# Design review: a nanobody against ribonuclease P protein

The target is the ribonuclease P protein component from Alphaproteobacteria.

Target sequence: MPATLTKRAEFLAAARGGRAFSRGFVLQGRRRRAEEPGEGVRVGFTCSKKVGNAVARNRAKRRLREIARAVLPEHGRPGWDYVLIGRAGATGSRDFALMTEELSRALGELHGGAS

Starting nanobody, numbered sequentially rather than by an antibody scheme: EVQLLESGGGEVQPGGSLRLSCAASGFTVSDAFMSWYRQAPGKQREWVSVINFEDMTYYAESVKGRFTISRDNAKNTLYLQMSSLRAEDTAVYYCTSDFGESSAFGKGKKYWGQGTLVTVKP

Backbone model:
Amino acid sequence: MPATLTKRAEFLAAARGGRAFSRGFVLQGRRRRAEEPGEGVRVGFTCSKKVGNAVARNRAKRRLREIARAVLPEHGRPGWDYVLIGRAGATGSRDFALMTEELSRALGELHGGAS
Amino acid sequence: EVQLLESGGGEVQPGGSLRLSCAASGFTVSDAFMSWYRQAPGKQREWVSVINFEDMTYYAESVKGRFTISRDNAKNTLYLQMSSLRAEDTAVYYCTSDFGESSAFGKGKKYWGQGTLVTVKP
């Protein structure tokens, strides 16, 4: 499992980075500066109150964590911070296999861009 | 066609207030990351604030506590409420949006408005 982001500054930095949109969540990503501490892939998870109560938000974050665990070891880039943002009405219930495919595609789009 | 049209800029005294508006067309503001940027004369453009599709908001430290970002989904309009204005807030303010198309989600695409000038008299 990639290391988990916990600091507000890390989430703010990712919020200013690139984005890839999917039905089950939104992926943010940014490349760390060379002098920044931290190694490998790091990932954060966030959901708003629009997702629901604490139980619903915890379920959504758990599902985001599970797709991250499945996908980031192969498709994440060392030196990058990612944040997965839950979507109300989707993250907690969308087919898990689809969300896994969506994350793989989102990472490809985030990193592939026009060369 | 995506368009962003800022309005509400003008001259104001220090300590005063203004509300900027950004009327959006071609997409739904509630599905996007909506941001404000500003550029003072002779300076680089700087980020001011963002509101995302889940109503999470973030602010630059220099404006935190004085500026409030919001949106009106019925009018498809983004707002920036500015209070306790200072001379250093003088800048052209730009509305931006970032979203994927609803039928084919993908990498975010950023759009910019033309800007609205805010002048805080010294």

All complexes here are computed models, and all binding outcomes are predictions rather than measurements.

## 1. Gly100Pro

Proline replaces the binder's Gly100, a CDR3 residue that only grazes target Phe21. Predicted affinity improves over the starting design, and this becomes the running best. Pro100 packs against Phe21, while binder Lys107 loses a backbone hydrogen bond to target Glu109. The proline ring probably offers the aromatic side chain a nonpolar surface and also stiffens the loop.

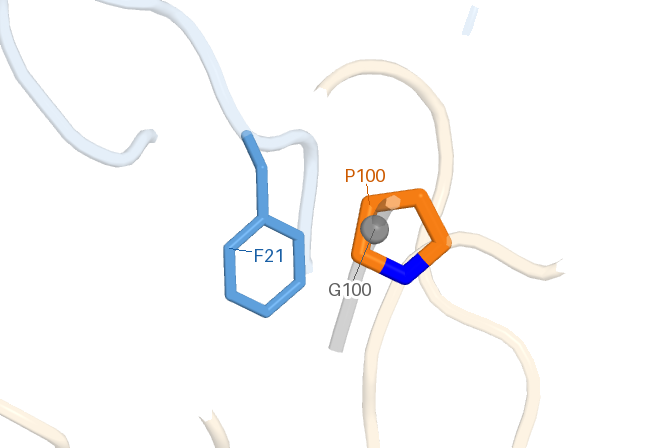
Gly100Pro beside target Phe21, with the old side chain gray, the new one orange and target residues blue. These views use one predicted model apiece and draw its polar contacts as dashes; the discussion ignores those that don't recur across predictions.

## 2. Asn52Met

In CDR2, binder Asn52, which lightly touches target Ile85, becomes methionine. Binding-wise, the variant is predicted to be severely impaired, so Asn52 stays. No reliable binding pose emerges. The longer side chain may not fit, or the loop may need asparagine's polar amide.

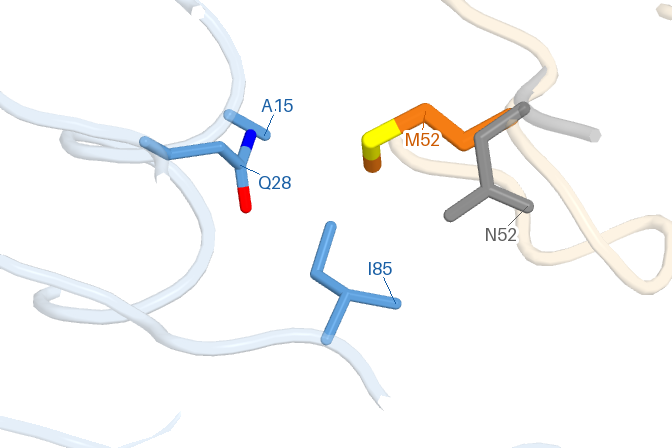
Asn52Met overlaid on the earlier pose, near target Ala15, Gln28 and Ile85.

## 3. Pro100Tyr

Tyrosine replaces binder Pro100, which rests on target Phe21. Following this substitution, the complex is predicted to be much less stable, and proline is kept. Tyr100 finds no lasting target contact. Binder Phe105 also leaves Phe21, and binder Gly108 loses its backbone hydrogen bond to target Arg19. A new backbone hydrogen bond between binder Phe53 and target Lys50 does not compensate. The scattered losses suggest that proline organizes much of CDR3.

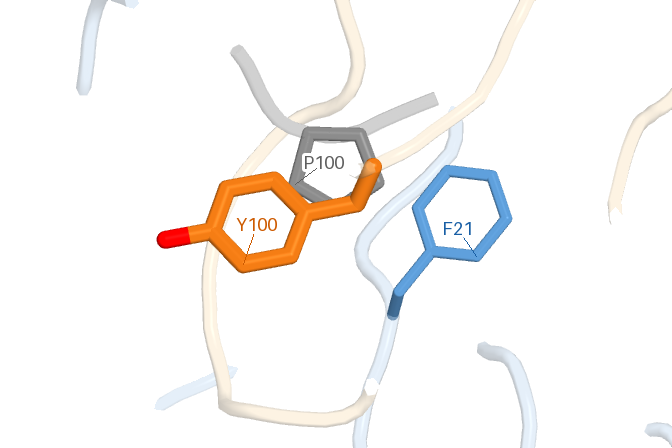
Pro100Tyr beside target Phe21.

## 4. Asn52Leu and Lys107Arg

Binder Asn52, at the edge of target Ile85, becomes leucine, and binder Lys107, which lies against target Glu109, becomes arginine. The pair greatly weakens predicted binding and is dropped. The binder cannot be placed with confidence. Leucine is the likelier cause, since another hydrophobic residue at position 52 fares similarly, but this design alone cannot separate the two.

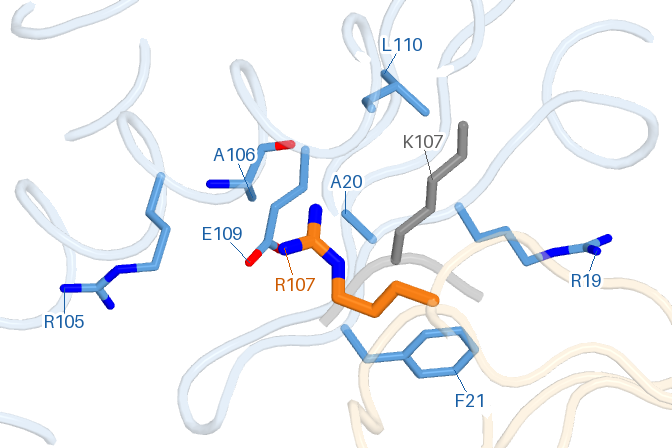
Lys107Arg overlaid on the earlier pose, near target Arg19, Phe21, Glu109 and Leu110.

## 5. Glu54Lys and Asp98Trp

Binder Glu54, which hydrogen-bonds to target Ser48 and the Ala88 backbone, becomes lysine. Binder Asp98, which forms a salt bridge with target Arg19, becomes tryptophan. The bottom line is far poorer predicted binding, and neither is kept. There is no dependable pose to inspect. Removing two acids that face basic parts of the target plausibly spoils the charge match, though each substitution's share is unknown.

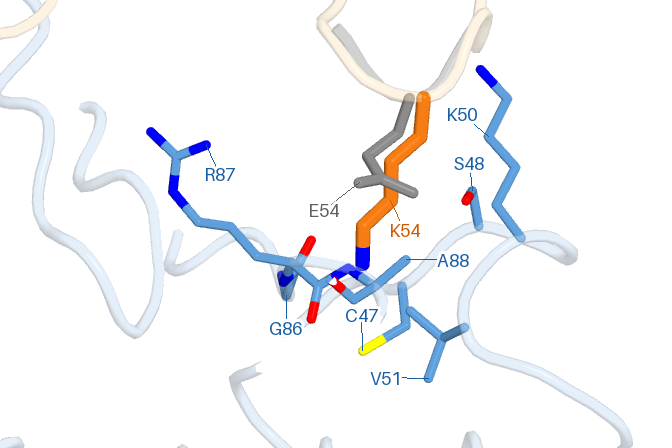
Glu54Lys overlaid on the earlier pose, near target Ser48, Lys50, Arg87 and Ala88.

## 6. Phe99Arg and Lys107Arg

Arginine replaces both binder Phe99, which brushes target Phe21, and binder Lys107, which contacts target Glu109. The binding outlook is likely neutral in the model, so the running best stands. Each arginine keeps its predecessor's contact. This tolerance points further toward Asn52Leu as the problem in design 4.

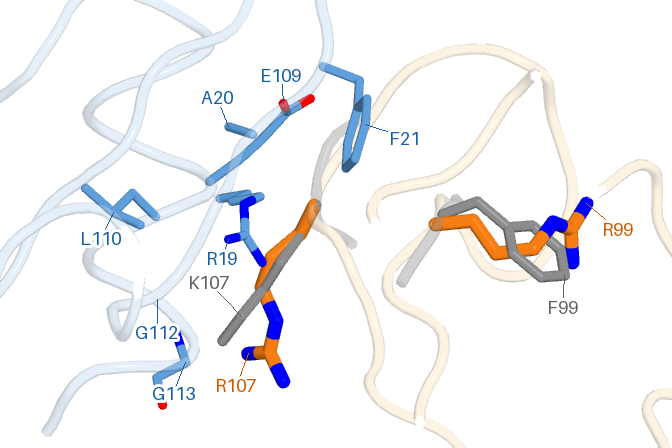
Phe99Arg and Lys107Arg with target Arg19, Phe21, Glu109 and Leu110.

## 7. Ser103Gly

Binder Ser103, a CDR3 residue without a stable target contact, becomes glycine. Predicted affinity improves over the running best, and the substitution is carried forward. Gly103 also stays clear of the target, although binder Glu54 now packs against target Lys50. Local contacts do not explain the gain; glycine may ease a turn in the loop.

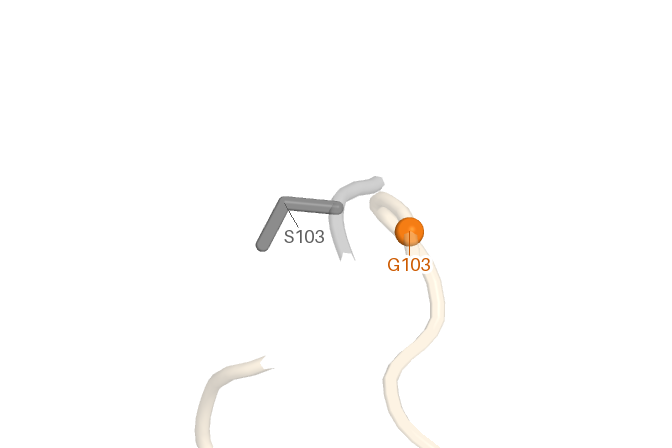
Ser103Gly, with no target residue close enough to draw.

## 8. Pro100Ala

Alanine takes the place of binder Pro100 against target Phe21. In binding terms, the variant is predicted to be impaired, so proline remains. Ala100 still meets Phe21 and binder Lys107 regains its backbone hydrogen bond to target Glu109, but binder Asp98 loses packing against target Arg19. Touching Phe21 seems to be only part of proline's value, with backbone restraint a likely further part.

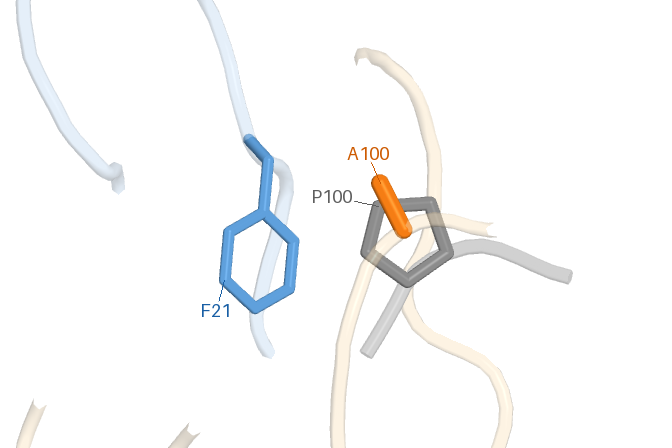
Pro100Ala beside target Phe21.

## 9. Asn52Met

Methionine again replaces binder Asn52, in marginal contact with target Ile85, now with Gly103 present. After this substitution, the modelled complex is far less stable, and Asn52 is retained. Once more no trustworthy pose results, suggesting a constraint in CDR2 that the CDR3 change does not relieve.

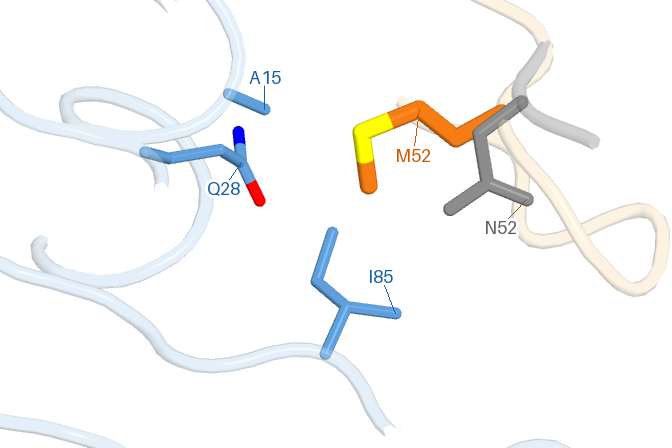
Asn52Met superimposed on the earlier pose, with target Ala15, Gln28 and Ile85.

## 10. Phe53Pro and Gly108Asp

Binder Phe53, which sits against target Val26, Ile85 and Arg87, becomes proline. Binder Gly108, whose backbone pairs with that of target Arg19, becomes aspartate. Together they sharply weaken predicted binding and are set aside. The binder's placement is uncertain. Either could be responsible: proline removes an aromatic ring from a largely nonpolar patch, and aspartate adds a side chain where the backbones approach closely.

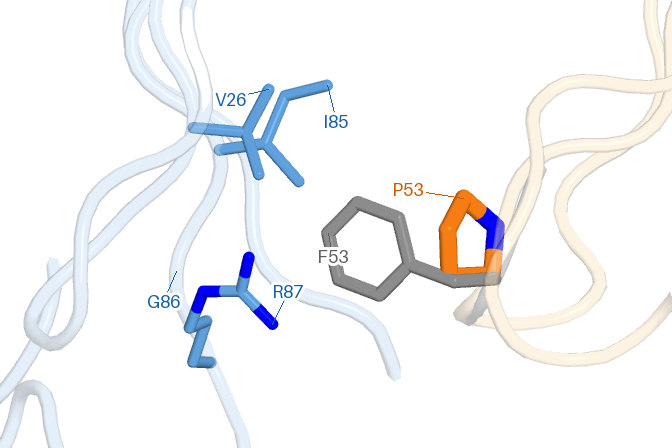
Phe53Pro overlaid on the earlier pose, near target Val26, Ile85, Gly86 and Arg87.

## 11. Met56Asn

Binder Met56, which lies along target Thr46, Cys47 and Ser48, becomes asparagine. The result is much poorer predicted binding, and methionine stays. Asn56 only just reaches Ser48. Binder Thr57 gains a backbone hydrogen bond to target Arg8, and binder Tyr58 packs against that arginine, without making up the loss. A short polar amide probably cannot cover the surface that methionine spans.

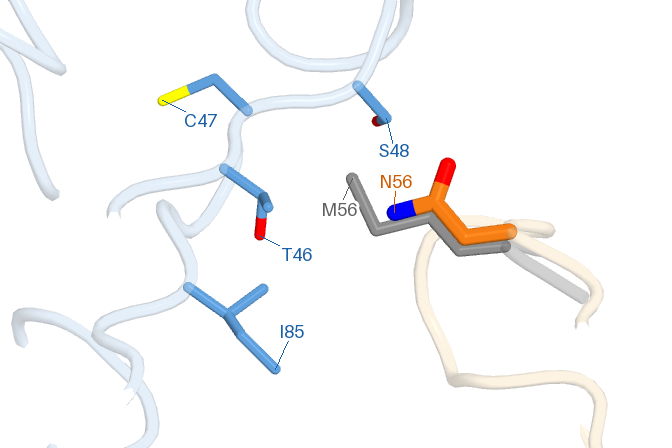
Met56Asn with target Thr46, Cys47, Ser48 and Ile85.

## 12. Phe105Tyr

Tyrosine replaces binder Phe105, which contacts target Phe21, Ser22 and Arg23. The computed binding outlook is about neutral, leaving the running best in place. Tyr105 meets the same residues, so the ring appears to do the work, with little effect from the hydroxyl.

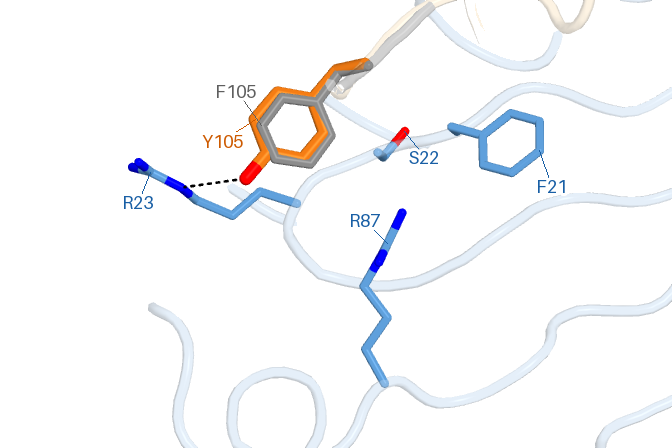
Phe105Tyr with target Phe21, Ser22, Arg23 and Arg87.

## 13. Val29Phe and Glu54Asp

Binder Val29, in CDR1 and without a persistent target contact, becomes phenylalanine. Binder Glu54, which packs against target Ser48 and Lys50 and hydrogen-bonds to Ser48 and the Ala88 backbone, becomes aspartate. Predicted affinity improves over the running best, and both are carried forward.

Phe29 remains off the interface, and Asp54 keeps all but the Ala88 bond. Binder Tyr58 gains contact with target Phe11, and binder Arg71 no longer sits near the like charge of target Lys50. Binder Asp55 and Asp98 lose packing against target Lys50 and Arg19, respectively, but retain their salt bridges. The shorter acid may seat CDR2 better, or Phe29 may support the loops from within; neither is tested alone.

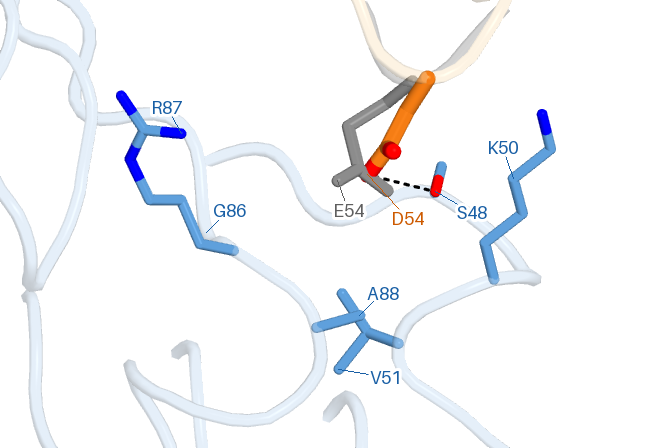
Glu54Asp with target Ser48, Lys50, Arg87 and Ala88.

## 14. Val50Phe

Binder Val50, which skims target Ala15 and Arg19, becomes phenylalanine. Binding-wise, the variant is predicted to be impaired, and valine is kept. Phe50 packs against Ala15, but binder Tyr58 loses target Phe11 and Ala15, and binder Met56 loses target Thr46. The larger ring seems to win its contact by displacing useful neighbours.

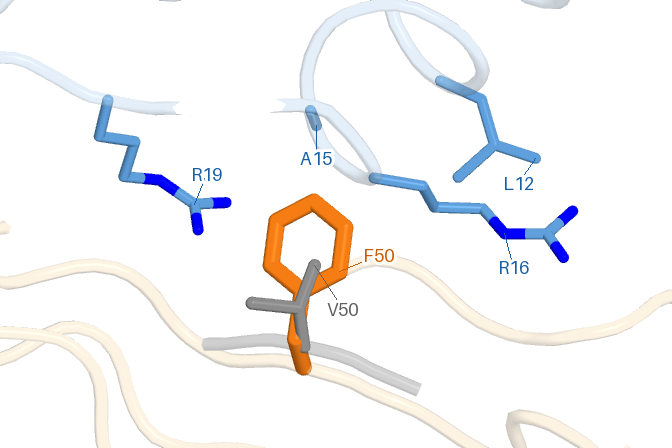
Val50Phe with target Leu12, Ala15, Arg16 and Arg19.

## 15. Gly106Leu

Leucine replaces binder Gly106, whose backbone hydrogen-bonds to that of target Phe21. Following this substitution, the complex is predicted to be much less stable, so glycine stays. Leu106 keeps the bond and adds packing against target Ser22 and Arg105, while binder Asp98 gains contact with Phe21. However, binder Gly108 loses its backbone bond to target Arg19. The added bulk probably pries the paired backbones apart.

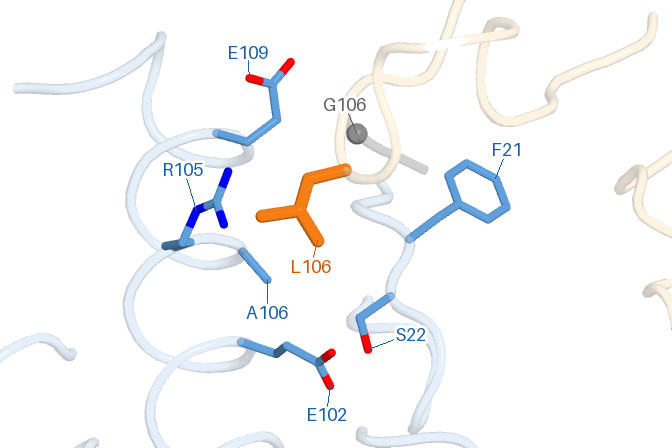
Gly106Leu with target Phe21, Ser22, Arg105 and Glu109.

## 16. Phe53Pro and Lys107Phe

Proline replaces binder Phe53, which covers target Val26, Ile85 and Arg87, and phenylalanine replaces binder Lys107, beside target Glu109. The bottom line is far poorer predicted binding, and both are discarded. The model settles on no convincing pose. Phe53Pro, shared with design 10, is the main suspect, although neither design isolates it.

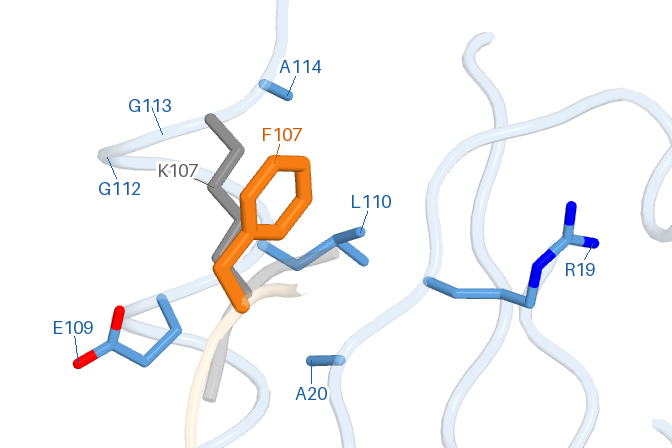
Lys107Phe with target Arg19, Ala20, Glu109 and Leu110.

## 17. Phe105Tyr and Lys110Thr

Binder Phe105, against target Phe21, Ser22 and Arg23, becomes tyrosine, and binder Lys110, with no consistent target contact, becomes threonine. The predicted binding outlook is roughly neutral, and neither is adopted. Tyr105 preserves the ring contacts, Thr110 stays uninvolved, and binder Asp98 regains packing against target Arg19 with no evident benefit.

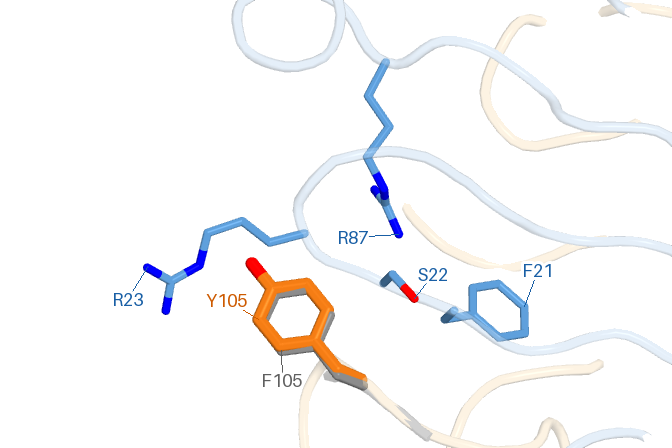
Phe105Tyr beside target Phe21, Ser22, Arg23 and Arg87.

## 18. Lys107Tyr

Binder Lys107, which leans on target Glu109, becomes tyrosine. Predicted affinity stays about level with the running best, which keeps lysine. Tyr107 touches Glu109 and also reaches target Leu110. Despite the neighbouring acid, a positive charge appears unnecessary here.

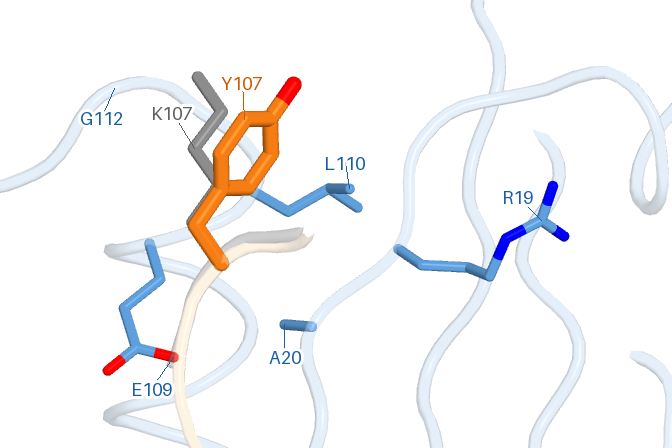
Lys107Tyr with target Arg19, Ala20, Glu109 and Leu110.

## 19. Phe33Trp and Gly106Val

Binder Phe33, nestled against target Arg19, Phe21, Val26 and Ile85, becomes tryptophan. Binder Gly106, the backbone partner of target Phe21, becomes valine. The pair greatly weakens predicted binding and is not kept.

Trp33 trades Val26 for target Gln28, and Val106 holds its backbone bond. Binder Phe53 loses Ile85, binder Asp98 gains Phe21, and binder Lys110 approaches the like-charged Arg19. Crowding at either site is plausible, and design 15 suggests that position 106 has little room.

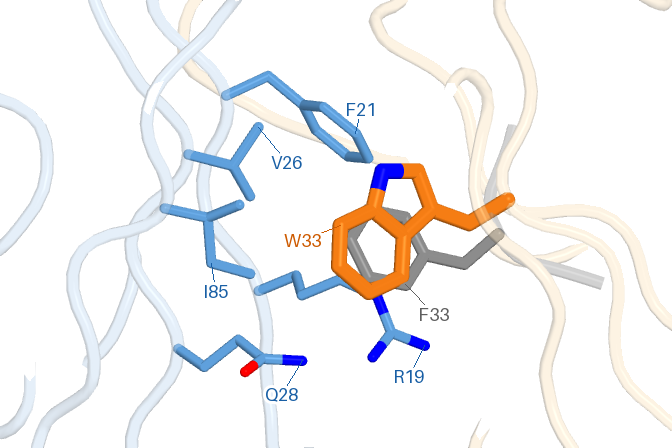
Phe33Trp with target Arg19, Phe21, Val26, Gln28 and Ile85.

## The best design

Design 13 is the overall best. It carries Val29Phe, Glu54Asp, Gly100Pro and Ser103Gly, and its predicted binding is far better than that of the starting design, with a confidently modelled interface.

Final sequence: EVQLLESGGGEVQPGGSLRLSCAASGFTFSDAFMSWYRQAPGKQREWVSVINFDDMTYYAESVKGRFTISRDNAKNTLYLQMSSLRAEDTAVYYCTSDFPESGAFGKGKKYWGQGTLVTVKP

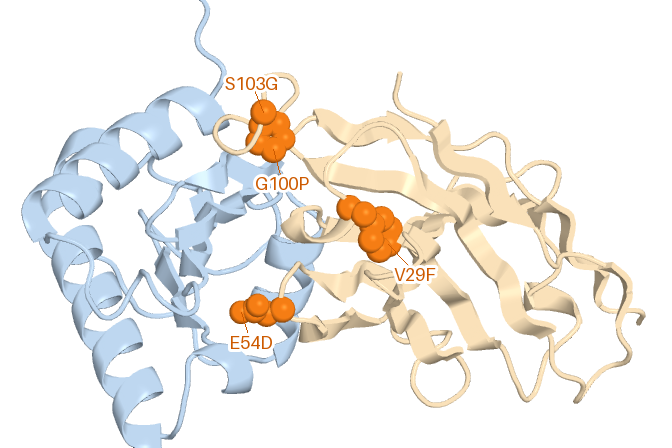
The whole final complex, with the target pale blue, the binder pale orange and side chains that differ from the start as orange spheres.

## What this target wants from a binder

The predictions favor nonpolar cover for target Phe21, Val26 and Ile85, supplied by binder Phe33, Phe53, Pro100 and either phenylalanine or tyrosine at 105. Binder Trp47 and Tyr58 extend the packing onto the target helix around Leu12, and the long Met56 is preferred over asparagine beside target Thr46 and Ser48.

They also favor acids facing the target's basic residues. Binder Asp55 pairs with target Lys50, Asp98 with target Arg19, and Asp54 hydrogen-bonds to target Ser48. In CDR3, binder Gly106 and Gly108 bond to the target backbone at Phe21 and Arg19, and glycine is preferred at 103 despite making no steady contact. Binder position 107 is permissive, accepting lysine, arginine or tyrosine.

The predictions argue against larger hydrophobic residues at binder positions 50, 52 and 106, and against replacing Pro100. On the evidence of paired substitutions only, they also disfavor proline at 53 and removing the acids at 54 and 98 together. Extra bulk is best avoided wherever its new contacts would cost existing packing or backbone pairing.